Q: The target is aspartate phosphatase from Bacillus thuringiensis, with this sequence: MRHVSEVTKNNPNHFKAFFVEAYEYYKINDHNYTDQLIQKGLKLSNDFNNQEFQHRFKILKALNNKVPTLTLETSISEGITYFKQEKLWECVKEYADILALKFYEENNHNKASQYFYMSNTAQKNELEKGALK

The starting minibinder is: NPLTEEEKKFYLTFYEIFVETMLDLLEELKRRGASEEELEEVPRKAVERFARFMKRVDEIRRR

A: All structures here are computed rather than measured, as is every verdict on whether a swap strengthens, weakens or preserves binding.

Q: With the starting design as the baseline, what does p.Phe50Leu do in the binder's second helix?

A: Predicted binding is weaker. The binder's Phe50 rests against the target's Phe116, which the smaller leucine only grazes, so the aromatic ring probably supplies useful nonpolar contact. Binder Arg49 also loses its hydrogen bond to target Gln123.

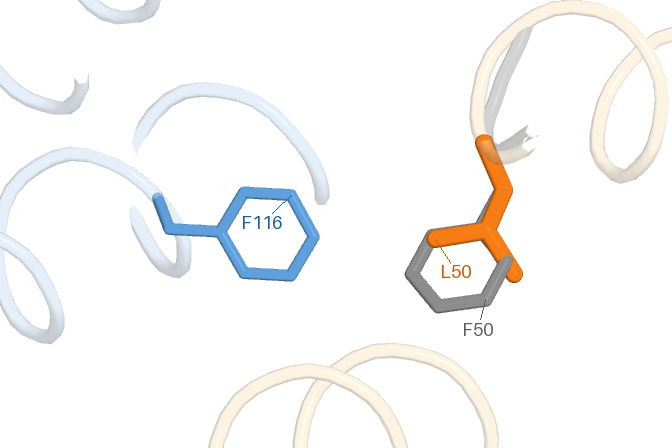
The p.Phe50Leu swap beside target Phe116, with the old side chain gray, the new one orange and target residues blue. Throughout, dashed lines are the polar contacts of just the one model drawn; the text counts only contacts that most of the models share.

Q: What about p.Phe53Ile, a turn further along?

A: Computed binding goes down sharply. Phe53 lies against the target's Asp97, Ala100, Leu101 and Phe116, whereas isoleucine loses Ala100 and Leu101. A short, branched side chain apparently cannot cover this largely nonpolar patch. A new contact from binder Glu38 to target Ala131 does not compensate.

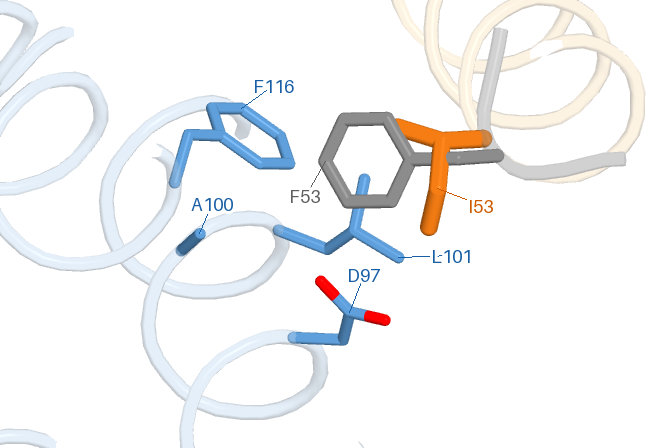
The p.Phe53Ile swap with target Asp97, Ala100, Leu101 and Phe116.

Q: How does p.Phe18Leu fare in the first helix?

A: It is predicted to be harmful. Either side chain only brushes the target's Phe116 and Asn120, so direct contacts do not explain it. The binder's Val42 and Arg49 lose touch with target Leu127 and Lys93, respectively, hinting that Phe18 helps position the second helix.

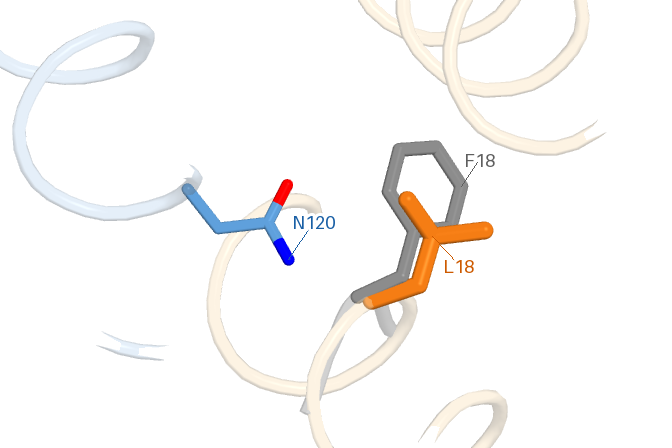
The p.Phe18Leu swap near target Asn120.

Q: And p.Glu28Ala, later in that helix?

A: Predicted binding is about the same, so the baseline stays. Glu28 sits against the target's Glu128, which alanine hardly reaches, and binder Arg32 now forms a salt bridge with Glu128. That pairing may offset the lost contact, or a contact between two acids may be worth little anyway.

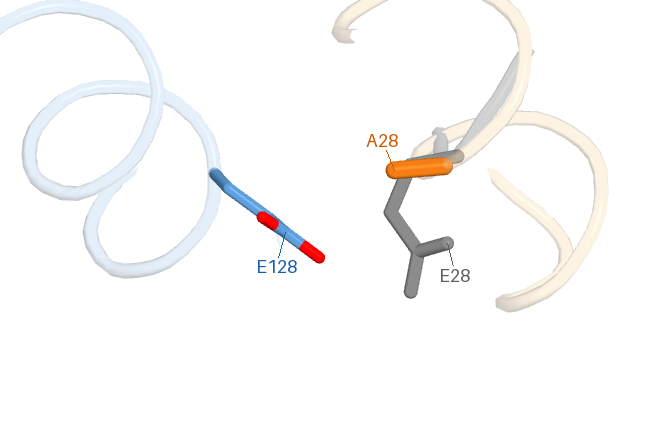
The p.Glu28Ala swap opposite target Glu128.

Q: What happens with p.Phe14Pro, also in the first helix?

A: This variant is much less likely to bind, by the model. Phe14 touches the target's Ala112 and Phe116, and proline keeps only Phe116. Proline lacks the backbone NH that a helix needs for hydrogen bonding, so distortion is a plausible cause. In keeping with that, binder Glu6 leaves target His109 and binder Phe10 leaves target Tyr104.

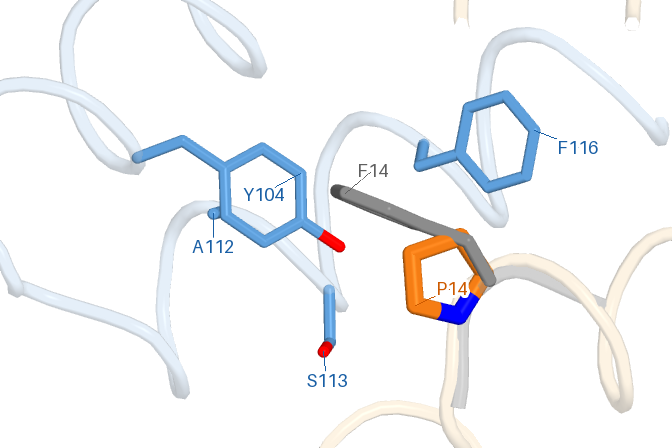
The p.Phe14Pro swap with target Tyr104, Ala112, Ser113 and Phe116.

Q: What does p.Phe14Arg do at the same spot?

A: It is expected to hurt badly. Arginine also keeps Phe116 and loses Ala112, while binder Glu6 trades its side-chain grip on target His109 for a backbone hydrogen bond. Arginine suits helices, so the likelier problem is a charge placed against a nonpolar surface.

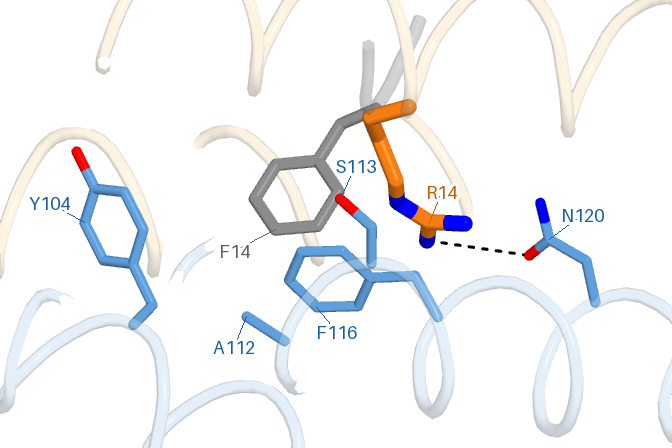
The p.Phe14Arg swap with target Tyr104, Ala112, Ser113, Phe116 and Asn120.

Q: How about p.Phe53Tyr, which adds a hydroxyl to the ring?

A: Predicted binding is far weaker. The model cannot place this variant with confidence, so there are no new contacts to read. The snug site that Phe53 occupies by the target's Ala100, Leu101 and Phe116 may not accommodate an extra polar group.

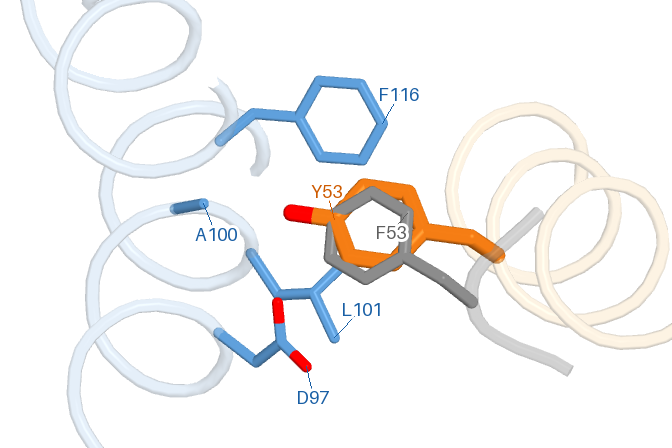
The p.Phe53Tyr swap with target Asp97, Ala100, Leu101 and Phe116.

Q: And a smaller ring there, with p.Phe53His?

A: That is predicted to be very harmful, and again no reliable bound arrangement emerges. Histidine is more polar than phenylalanine, which suggests that a flat ring alone is not enough for this patch.

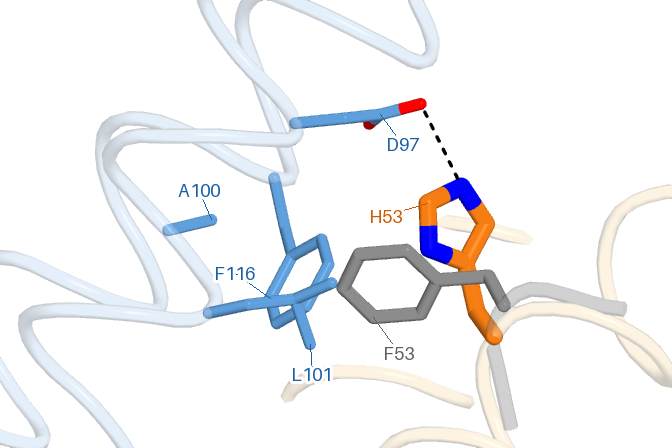
The p.Phe53His swap with target Asp97, Ala100, Leu101 and Phe116.

Q: What comes of p.Thr21Trp, midway along the first helix?

A: Computed binding falls steeply. Thr21 nestles against the target's Asn120 and hydrogen-bonds to it. The variant's placement is too uncertain to interpret, but tryptophan removes the threonine hydroxyl and is probably too bulky for so close an approach.

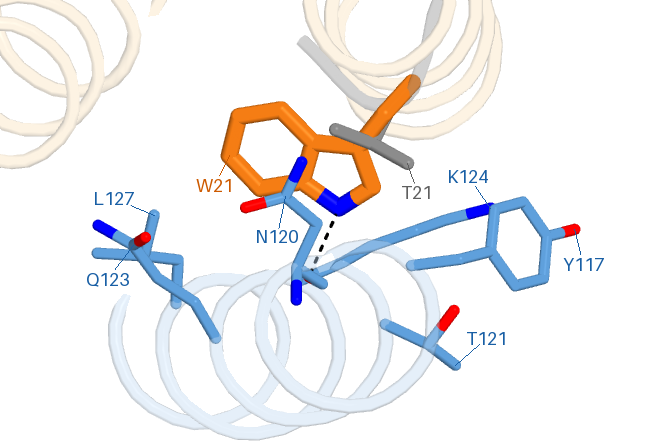
The p.Thr21Trp swap with target Tyr117, Asn120, Thr121, Gln123, Lys124 and Leu127.

Q: Back in the second helix, what does p.Phe53Leu do?

A: It is expected to hurt, though less than the earlier swaps here. Like isoleucine, leucine keeps the target's Asp97 and Phe116 but misses Ala100 and Leu101. The binder's Ile17 and Phe50 also slip off Phe116, while its Phe10 gains contact there. The contacts do not explain the milder penalty, though leucine generally fits a helix better than isoleucine.

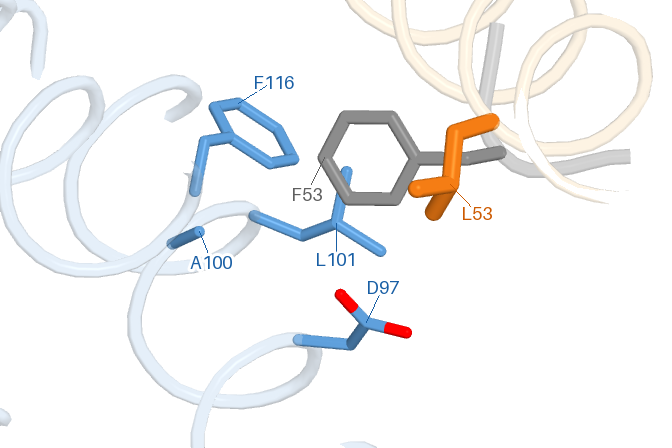
The p.Phe53Leu swap with target Asp97, Ala100, Leu101 and Phe116.

Q: What about a larger ring in the first helix, p.Phe14Trp?

A: Predicted binding is weaker. Tryptophan retains the target's Ala112 and Phe116 and even adds a hydrogen bond to Ser113. However, binder Ile17 loses target Asn120 and binder Phe53 loses target Ala100, so the extra bulk may be nudging its neighbors out of place.

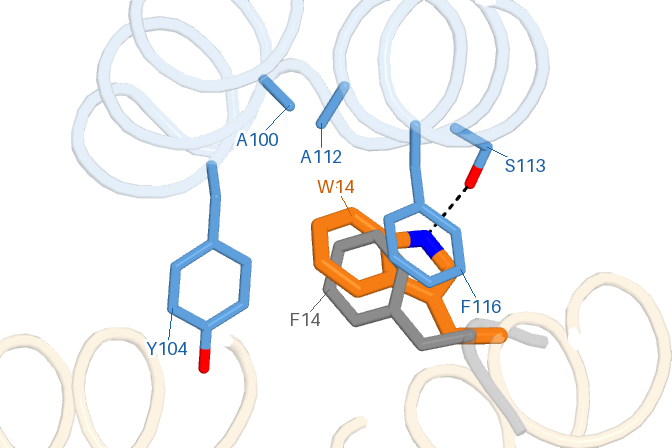
The p.Phe14Trp swap with target Ala100, Tyr104, Ala112, Ser113 and Phe116.

Q: And p.Thr13Ala, right next door?

A: Computed binding goes up, and this variant becomes the baseline. Thr13 only skims the target's Ser113, and alanine lightly touches Ser113 and His109. Binder Phe10 now reaches the target's loop residues Asn107 and Asn108, and binder Arg32 forms a salt bridge with target Glu128, although binder Glu6 lets go of His109. The gain is probably indirect: a small, helix-favoring residue may let this end settle against the target.

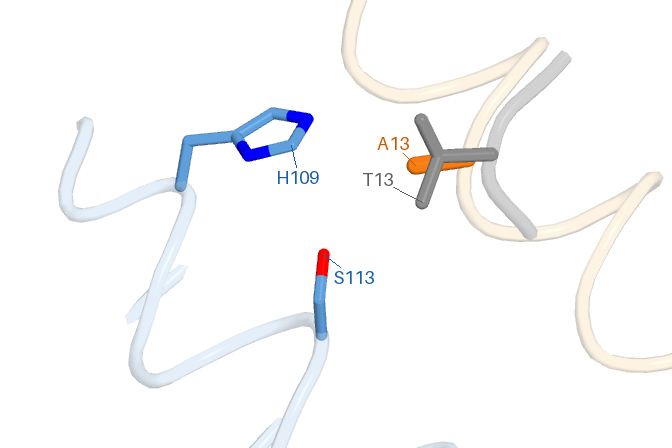
The p.Thr13Ala swap near target His109 and Ser113.

Q: With Ala13 carried forward, what does p.Ile17Trp do a turn away?

A: The model makes it far less likely to bind. Ile17 fits among the target's Ser113, Phe116, Tyr117 and Asn120. Tryptophan gives up Ser113 and Phe116, reaches Lys124 and hydrogen-bonds to the backbone of Asn120. Binder Phe10 also loses target Asn107, Asn108 and His109, suggesting that the large ring displaces the helix.

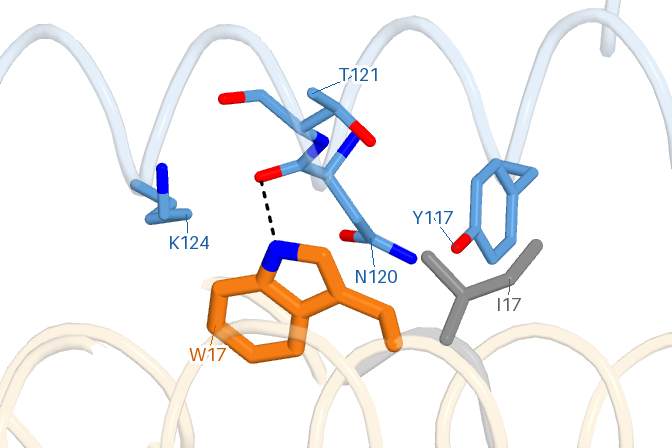
The p.Ile17Trp swap, with the old binder laid onto the new pose, beside target Tyr117, Asn120, Thr121 and Lys124.

Q: How does p.Arg49His fare in the second helix?

A: It is predicted to be helpful, and it joins Ala13 in the new baseline. Arg49 touches the target's Lys93 and Gln123 and forms a salt bridge with Asp97. Histidine stays by Lys93, gives up Gln123 and the salt bridge, and hydrogen-bonds to Asp97 and Ser119. A compact, largely uncharged ring may suit this polar spot because it links those partners without putting a positive charge beside Lys93.

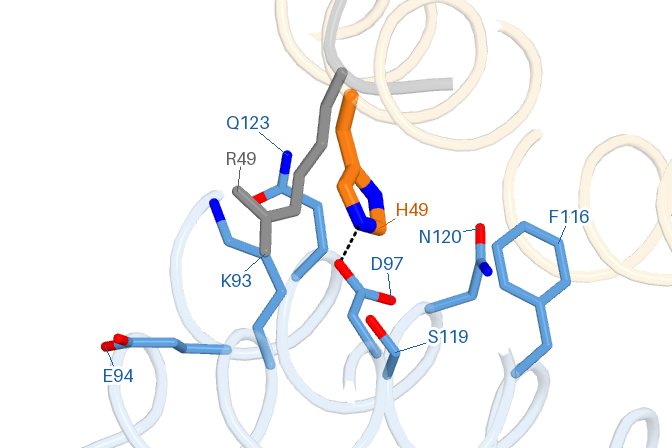
The p.Arg49His swap with target Lys93, Glu94, Asp97, Phe116, Ser119, Asn120 and Gln123.

Q: On that baseline, what about p.Phe14Val?

A: It is predicted to be harmless but no improvement, so Phe14 stays. The ring now touches the target's Tyr104, Ala112 and Phe116, and valine keeps only Phe116. Binder Phe10 shifts from the target's loop to Ser113, and binder Arg61 picks up Tyr104, which may compensate. Losing Ala112 is therefore unlikely to explain the proline and arginine results by itself, though the baseline has changed since then.

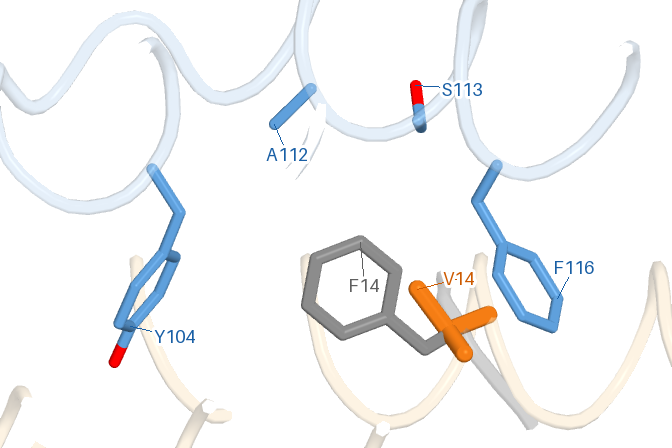
The p.Phe14Val swap with target Tyr104, Ala112, Ser113 and Phe116.

Q: And p.Phe53Tyr again, now alongside Ala13 and His49?

A: Computed binding drops sharply once more. This time the variant can be placed, and tyrosine touches the same target residues as phenylalanine, so that list does not explain the drop. Binder Phe10 loses target Asn107 and Asn108, and binder Phe14 loses target Tyr104. The hydroxyl may be costly to bury or may shift the fit.

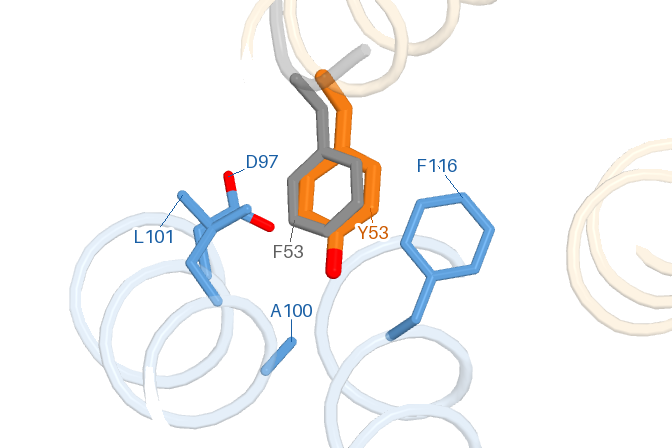
The p.Phe53Tyr swap with target Asp97, Ala100, Leu101 and Phe116.

Q: Which design is best overall?

A: It is p.Thr13Ala + p.Arg49His, with a confidently modelled interface and much stronger predicted binding than the start. Its sequence is: NPLTEEEKKFYLAFYEIFVETMLDLLEELKRRGASEEELEEVPRKAVEHFARFMKRVDEIRRR

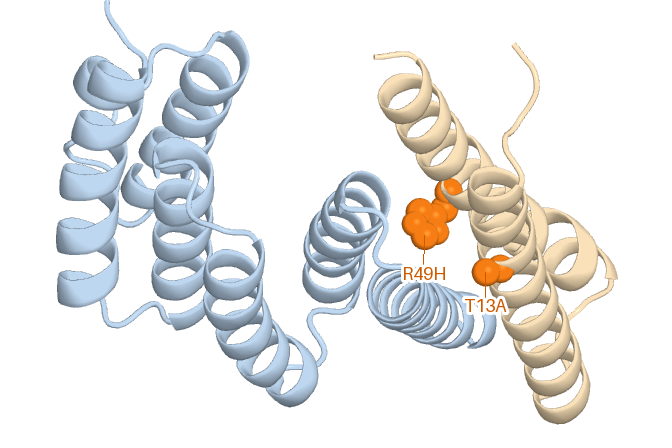
The whole final complex, with the target pale blue, the binder pale orange and the side chains that differ from the start as orange spheres.

Q: What does this target want from a binder?

A: The predictions favor a closely fitted nonpolar core around the target's Phe116. On the binder, that means phenylalanine at 53, reaching target Ala100 and Leu101, and phenylalanine rather than leucine at 50 and 18. Position 14 accepts phenylalanine or valine, while isoleucine at 17 and threonine at 21 fit beside target Asn120.

Around that core, they favor alanine at 13 and a histidine at 49 that hydrogen-bonds to target Asp97 and Ser119. Binder Phe10 by the target's loop, Leu25 by its Leu127 and Ile60 by its Tyr104 extend the modelled interface, though no swap tests them, and Glu28 appears dispensable.

The predictions argue against tryptophan at 14, 17 or 21, proline or arginine at 14, and polar rings or smaller aliphatic side chains at 53. An added hydrogen bond does not seem to repay a disturbed fit.